# Designing a minibinder against a Streptomyces DUF5666 domain-containing protein

Target sequence: MSFFSRNTVRSIAVGGALLAAMGATAAYAGGSTSTELDNGRLYFEAHNGRDIGQSSSKFFTGIKYTKTGGGAVTAQLQLHTENIVLKGKVRTVKKGQSIKAGWSSPVSDAPDCKAVGVMRANGEWYETPWGHHLC

Starting binder sequence: MSERERELRRRARELMRRALEIIAKDDDDDLLQFFLEMVREAEKTGLDEESFVKFLRWFIRFFGQ

A model of the two together, with the target as the first chain:
């Protein structure tokens, strides 16, 4: 498996910024990001532990996919940082369902203090915008 | 034990119950494992229930949508 892009739903056209808005519907607030997909939305939050009542030497993440349309798919949620890739179980998700995963790790596993939520489904890779400031 | 500490314990138990309901509804072993790890870490590191309440509130807010 390869990890190619910060934002797989993002598109950039020569000569215009309007396509960037069409390619990614990113919401970025307090370490929270998400990406709107044709059949659902992929959500990601990443926090240094100090922000959620935990050790500042660790970061904490949550990934959620909420499926709002289309036929059932098999999907796997993943956490990616500079040093690690953590993979959840492969799950079947149907319209009206969600799949969710959470992870924590020492901040040393993300030396650039960044992390991203990934979903693999239908031979595709979907990313949220990266979370920052994990250190 | 102070009244503030007793209230925090009551709040933590209430939030714990809500978090477990979220996990049970989603049939998501990955989320369950994450939650259990965090409960274990909270017990291992001591008795700061205010900190654990902050974690539980984040958990419920993000995973309970």
């Amino acid at each position: 498996m390869s990890f190619f892009s910060r934002n797989t739903v993002r598109s950039i056209a020569v000569g215009g910024a309007l396509l960037a808005a069409m390619g990614a519907t990113a919401a970025y607030a307090g370490g929270s990001t998400s990406t709107e997909l044709d059949n659902g939305r992929l959500y990601f939050e990443a926090h240094n532990g100090r922000d959620i009542g935990q050790s500042s030497s660790k970061f904490f993440t949550g990934i959620k996919y909420t499926k709002t349309g289309g036929g059932a798919v098999t999907a796997q949620l993943q956490l990616h940082t500079e040093n690690i890739v953590l993979k959840g179980k492969v799950r079947t998700v149907k319209k009206g369902q969600s799949i969710k995963a959470g992870w924590s790790s020492p901040v040393s596993d993300a030396p650039d203090c960044k992390a991203v939520g990934v979903m693999r489904a239908n031979g595709e890779w979907y990313e949220t915008p990266w979370g920052h400031h994990l250190c | 034990m102070s009244e503030r500490e007793r209230e925090l314990r009551r709040r933590a138990r209430e939030l714990m119950r809500r978090a477990l309901e979220i996990i049970a509804k989603d049939d998501d072993d990955d989320l369950l494992q994450f939650f259990l790890e965090m409960v274990r870490e909270a017990e291992k590191t001591g008795l700061d229930e205010e900190s654990f309440v902050k974690f539980l509130r984040w958990f419920i807010r993000f995973f309970g949508q």

All structures and binding outcomes here are computer predictions based on a modelled interface, not measurements.

## The faces of helices 2 and 3

Problem 1. With the starting binder as the baseline, what does Leu31→Lys/Phe55→Leu do?

Solution. It comes out far behind in the prediction. In the baseline, binder Leu31 grazes target Lys100, and binder Phe55 shares a backbone hydrogen bond with target Ile52. The variant has no reliable pose, so charge repulsion near target Lys100 is only a possible explanation.

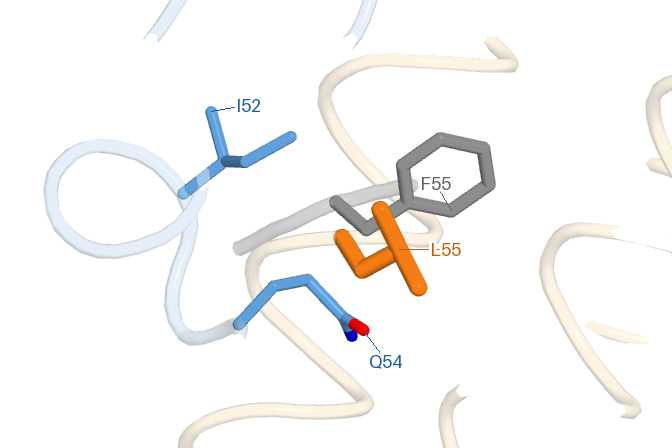
Phe55→Leu near target Ile52 and Gln54, with the old side chain gray, the new one orange and target residues blue. Only one of the repeated predictions is pictured each time, with dashes for its possible hydrogen bonds; only those that persist from model to model count as bonds in the text.

Problem 2. How does Asp26→Leu/Phe34→Ala, in helices 1 and 2, compare?

Solution. It ranks lower. Leucine still touches target Lys100 but cannot keep aspartate's salt bridge. Alanine lies against target Trp103 and Ser104, losing phenylalanine's contact with target Phe60 and Gly102. Either loss could matter.

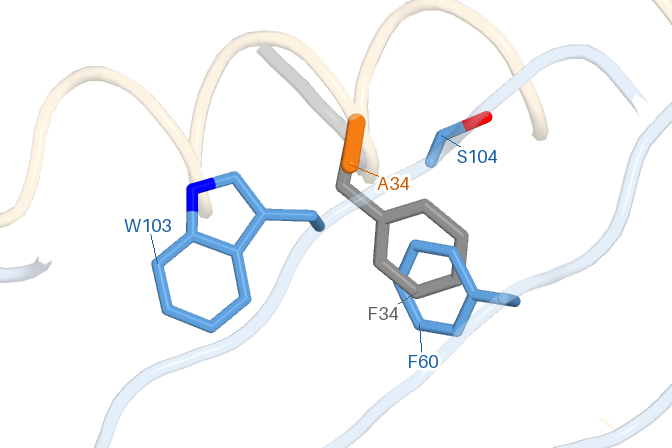
Phe34→Ala with target Phe60, Trp103 and Ser104, the old binder overlaid on the new pose.

Problem 3. What follows from Phe34→Leu/Phe55→Tyr?

Solution. A weaker binder is expected. Leucine keeps the old contacts and adds target Ser104, while tyrosine keeps the backbone bond and settles against target Ile52, Gln54 and Phe60. Binder Phe62 loses target Phe44, but the contacts do not clearly explain the decline.

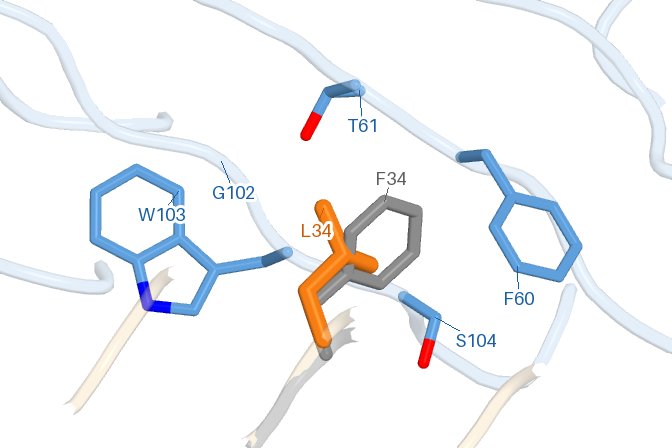
Phe34→Leu with target Phe60, Gly102, Trp103 and Ser104, the old binder overlaid on the new pose.

## The end of helix 3 and the acidic loop

Problem 4. What is the effect of Ser51→Ala/Phe62→Trp, both in helix 3?

Solution. The modelled interface deteriorates sharply. Alanine preserves serine's contact with target Gly53. Binder Phe62 lies across the target's strands, on Tyr43, Phe44, Glu45, Gly62, Ile63 and Lys64. Tryptophan loses both the packing and the backbone hydrogen bond with that lysine, suggesting that its larger ring fits poorly.

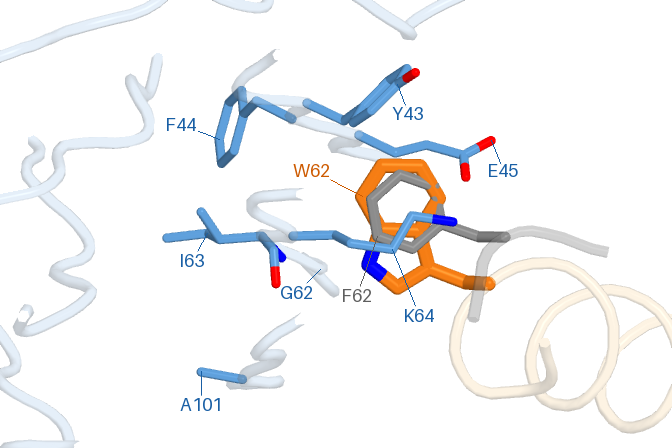
Phe62→Trp among target Tyr43, Phe44, Glu45, Gly62, Ile63 and Lys64.

Problem 5. Where does Asp27→Leu/Phe62→Tyr rank?

Solution. It ranks below the baseline. Binder position 27, in the loop, makes no lasting contact either way. Tyrosine hydrogen-bonds to the backbone of target Tyr43 and Gly62 and keeps target Lys64, but packs less broadly. The responsible substitution is unclear.

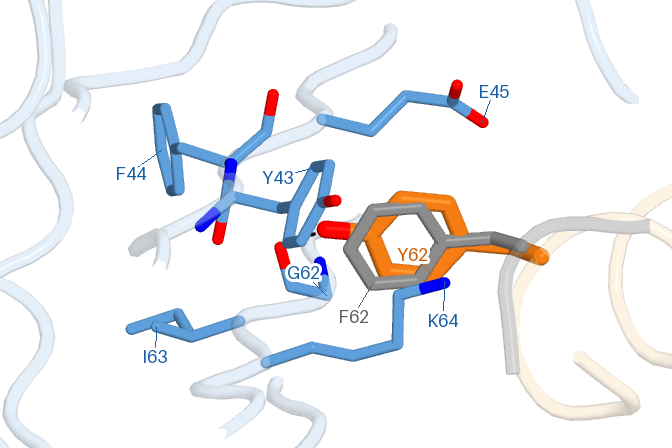
Phe62→Tyr with target Tyr43, Glu45, Gly62 and Lys64.

Problem 6. How does Asp28→Gln/Leu31→Phe fare?

Solution. It is predicted to diminish binding. Neutral glutamine rests against target Arg91 without aspartate's salt bridge, a plausible cost. Phenylalanine only brushes target Gly102, and binder Asp30 stops packing against target Lys89.

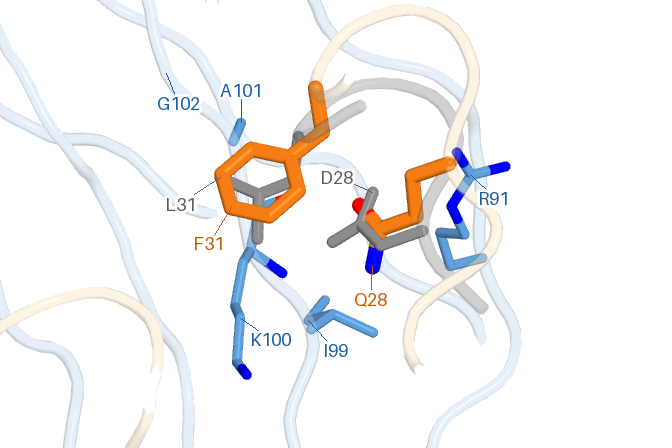
Asp28→Gln/Leu31→Phe near target Arg91, Lys100 and Gly102.

Problem 7. What happens with Asp28→Val/Phe62→Ile?

Solution. This pair comes out behind in the prediction. Valine also forfeits the salt bridge to target Arg91. Isoleucine, branched and smaller than the flat ring, packs against only target Glu45 and Gly62. Both changes may contribute.

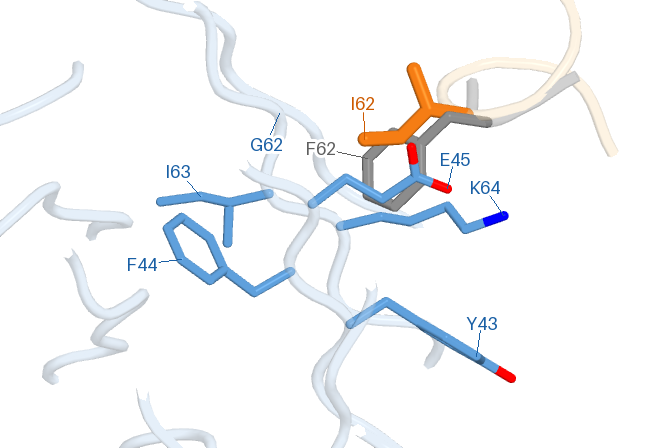
Phe62→Ile with target Tyr43, Glu45, Gly62 and Lys64.

Problem 8. How does Asp29→Leu/Leu31→Arg, early in helix 2, perform?

Solution. It is expected to be a weaker binder. Leucine removes the salt bridge to target Lys89. Arginine hydrogen-bonds to the backbone of target Lys100 but brings positive charge to a basic patch. Binder Phe62 and Phe63 also lose some packing.

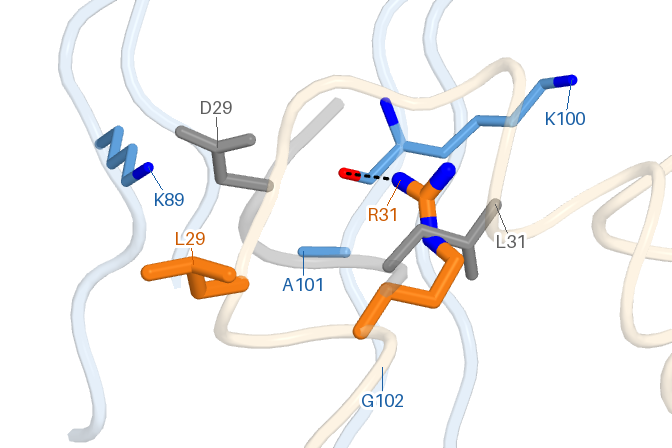
Asp29→Leu/Leu31→Arg near target Lys89 and Lys100.

Problem 9. What does Asp27→Ser/Phe62→Trp do?

Solution. It ranks far lower. Serine, like aspartate, has no persistent target contact, while tryptophan loses target Ile63 and Lys64. A steep drop alongside two different partner substitutions points to the tryptophan.

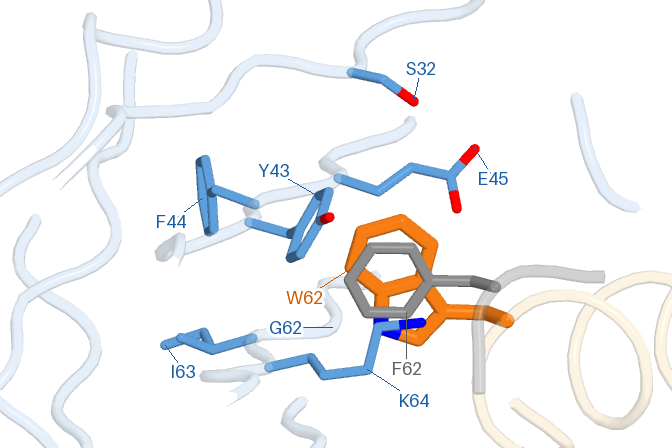
Phe62→Trp with target Tyr43, Phe44, Glu45, Ile63 and Lys64.

## Helix 3 along the target's strands

Problem 10. What comes of Asp26→Trp/Trp58→His?

Solution. Predicted binding falls steeply. Binder Trp58 hydrogen-bonds to target Glu45 and lies against target His47, Ile52 and Thr61; the smaller histidine retains only the isoleucine. The new Trp26 touches target Ser98 and Lys100 without a salt bridge. Both losses are plausible causes.

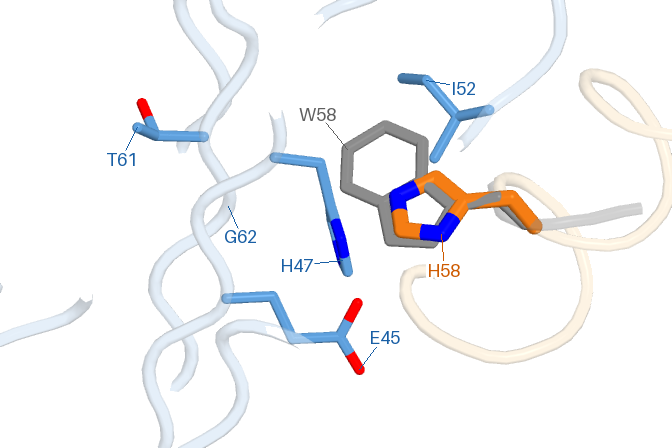
Trp58→His with target Glu45, His47, Ile52 and Thr61.

Problem 11. How does Lys54→Leu/Phe62→Asn compare?

Solution. It falls far behind in the prediction, with no dependable pose. In the baseline, binder Lys54 leans on target Ile52 and Gly53. Small, polar asparagine probably cannot replace the ring's broad packing, although its effect is not isolated.

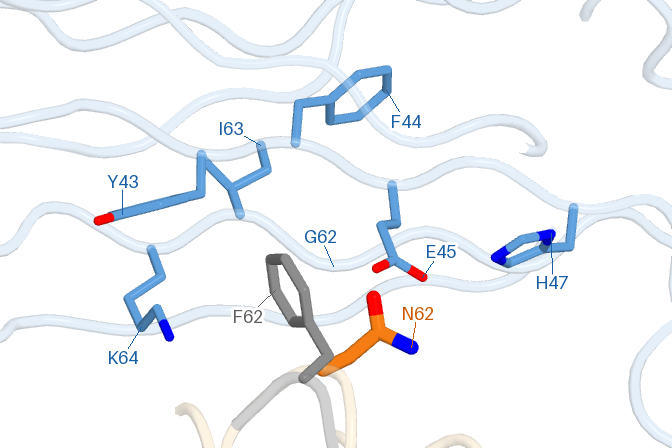
Phe62→Asn overlaid on the baseline pose, near target Tyr43, Glu45, Gly62 and Lys64.

Problem 12. Where does Asp29→Ser/Phe62→Tyr land?

Solution. It ranks about level, so the baseline stays. Serine gives up the salt bridge to target Lys89, and tyrosine repeats its hydrogen bonds to the target backbone. Tyrosine can thus be tolerated, and that salt bridge appears dispensable. The contacts do not explain the difference from trial 5.

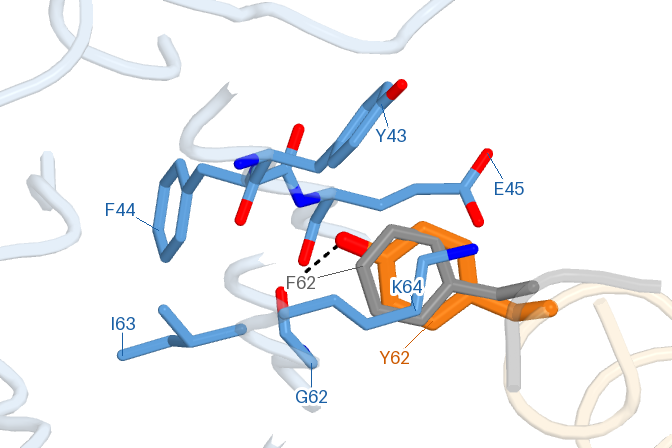
Phe62→Tyr with target Tyr43, Glu45, Gly62 and Lys64.

Problem 13. What is predicted for Phe62→Glu/Gln65→Trp, at the binder's C-terminus?

Solution. The modelled interface deteriorates greatly. Glutamate loses much of the ring's packing and sits near target Glu45, where like charges probably repel. Tryptophan gains packing on target Tyr43 and Lys64 and a backbone hydrogen bond with target Lys100, apparently without compensating.

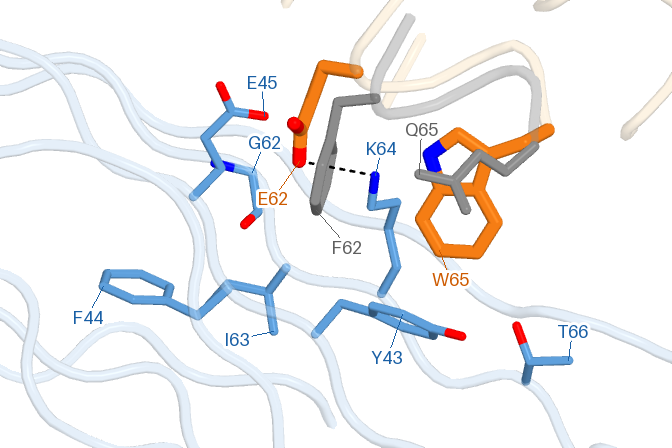
Phe62→Glu/Gln65→Trp near target Tyr43, Glu45 and Lys64.

## Helix 2 and its neighbours

Problem 14. What does Phe34→Ala/Lys44→Glu, both in helix 2, do?

Solution. It is predicted to boost binding and becomes the baseline, carrying both substitutions forward. Alanine merely skims target Gly102, and binder position 44 has no steady contact before or after. However, binder Met38 now reaches target Trp103, while binder Glu41 gains a salt bridge to target Lys58 and a hydrogen bond to target Ser104. The helix may seat better, but the same alanine ranked lower in trial 2, so neither substitution earns sole credit.

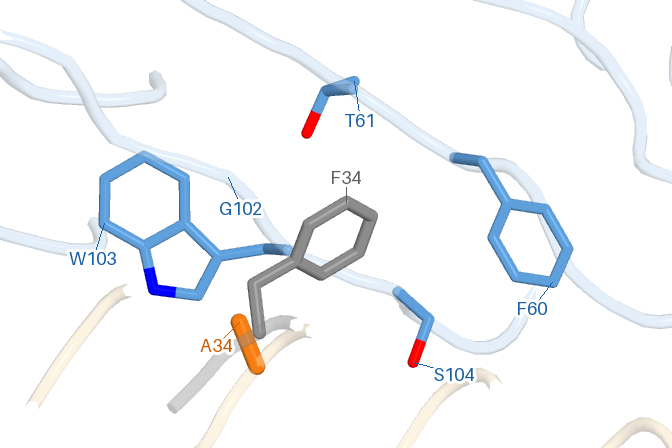
Phe34→Ala with target Phe60, Gly102, Trp103 and Ser104.

Problem 15. How does Thr45→Leu/Phe62→Lys compare with this baseline?

Solution. It ranks much lower and yields no trustworthy pose. Binder Thr45 only grazes target Ser55 in the baseline, so losing the ring is the likelier cause. Lysine could in principle pair with target Glu45, but it lacks a flat packing surface.

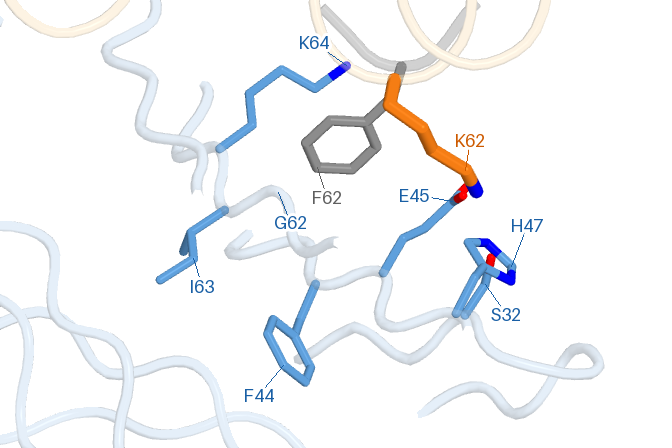
Phe62→Lys overlaid on the baseline pose, near target Phe44, Glu45, Gly62 and Lys64.

Problem 16. What results from Leu31→Val/Phe63→Tyr?

Solution. A much weaker binder is expected. Valine keeps leucine's contact with target Lys100. Tyrosine hydrogen-bonds to the backbone of target Ala101, but loses phenylalanine's packing on target Gly62 and Gly102 and its backbone bond with target Lys100. The hydroxyl may disturb a close fit against these glycines.

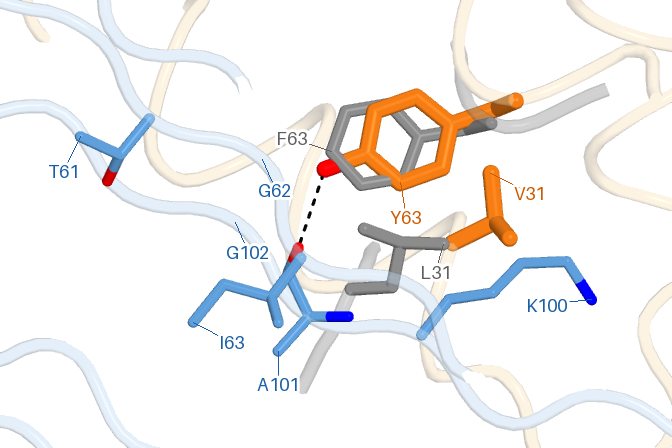
Leu31→Val/Phe63→Tyr near target Gly62, Lys100, Ala101 and Gly102.

Problem 17. How does Glu37→Gln/Leu47→Val, in helix 2 and the following loop, fare?

Solution. The modelled interface improves, and both substitutions join the baseline. Glutamine, like glutamate, just brushes target Ser104. Valine touches target Gly53 and Gln54 more lightly than leucine, while binder Thr45 now rests on target Ser55. The shorter side chain may let this region settle, though such small changes leave the gain largely unexplained.

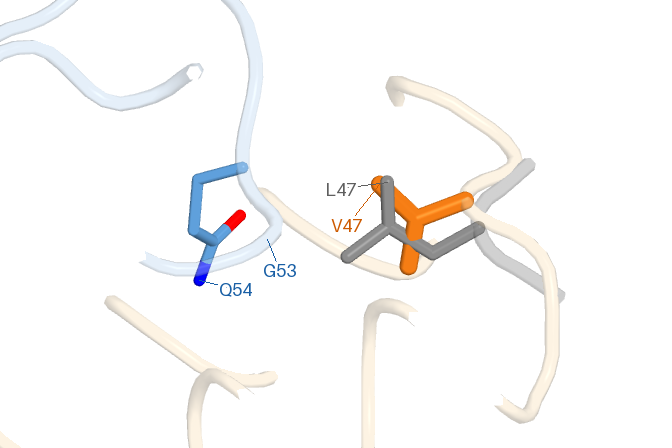
Leu47→Val beside target Gly53 and Gln54.

Problem 18. What is the effect of Leu31→Glu/Glu41→Met?

Solution. The variant comes out far behind in the prediction, and its pose shifts. Methionine loses glutamate's bonds to target Lys58 and Ser104. The new Glu31 leaves target Lys100 for target Gly88 and Lys89, and binder Met38 loses target Gln54, Phe60 and Trp103. Either substitution could have dislodged helix 2.

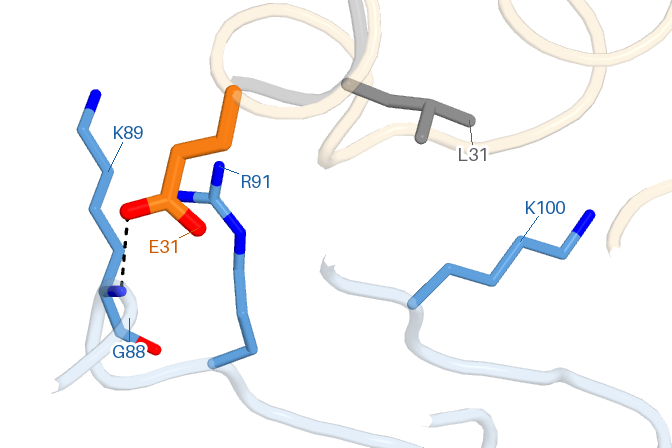
Leu31→Glu with target Gly88, Lys89, Arg91 and Lys100.

Problem 19. Where does Asp29→Glu/Ser51→Gly rank?

Solution. Predicted binding is essentially unchanged, and the baseline stays. Binder Asp29 has no steady contact by now, and glutamate only grazes target Lys89. Glycine lightens serine's contact with target Gly53. Both positions appear peripheral.

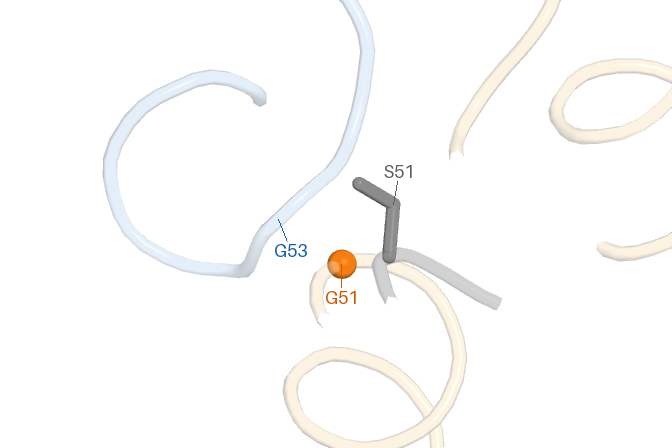
Ser51→Gly beside target Gly53.

## What this target wants from a binder

The best design comes from trial 17 and carries Phe34→Ala/Glu37→Gln/Lys44→Glu/Leu47→Val. It ranks far above the start, with a confidently predicted interface.

Final binder sequence: MSERERELRRRARELMRRALEIIAKDDDDDLLQAFLQMVREAEETGVDEESFVKFLRWFIRFFGQ

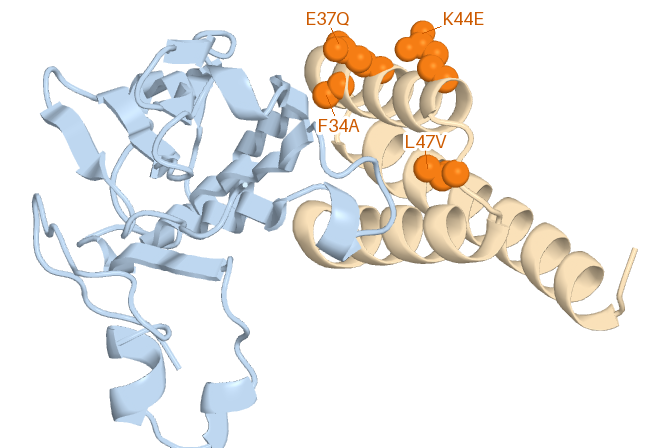
The final complex, with the target pale blue, the binder pale orange and side chains that differ from the start as orange spheres.

The predictions favor an aromatic core on helix 3. Binder Trp58 supplies a large ring and a hydrogen-bond donor for target Glu45, Phe62 spans the target's strands, and Phe63 fits against target Gly62 and Gly102. Binder Phe55 adds packing and a backbone bond at target Ile52.

Around this core, they favor complementary charges: binder Asp26 with target Lys100, Asp28 with target Arg91, Glu41 with target Lys58, and Arg61 with target Glu45. Hydrophobic binder Leu31 lies against target Lys100, and Met38 against target Phe60 and Trp103. Binder Ala34, Gln37, Glu44 and Val47 are favored in the pairs tested, while positions 29 and 51 allow some variation.

Because every trial paired substitutions, individual effects remain inferences. The predictions disfavor tryptophan or non-aromatic residues at binder position 62, where tyrosine at best breaks even. They also weigh against histidine at 58, tyrosine at 63, charged residues at 31, and removing the acids at 26, 28 or 41.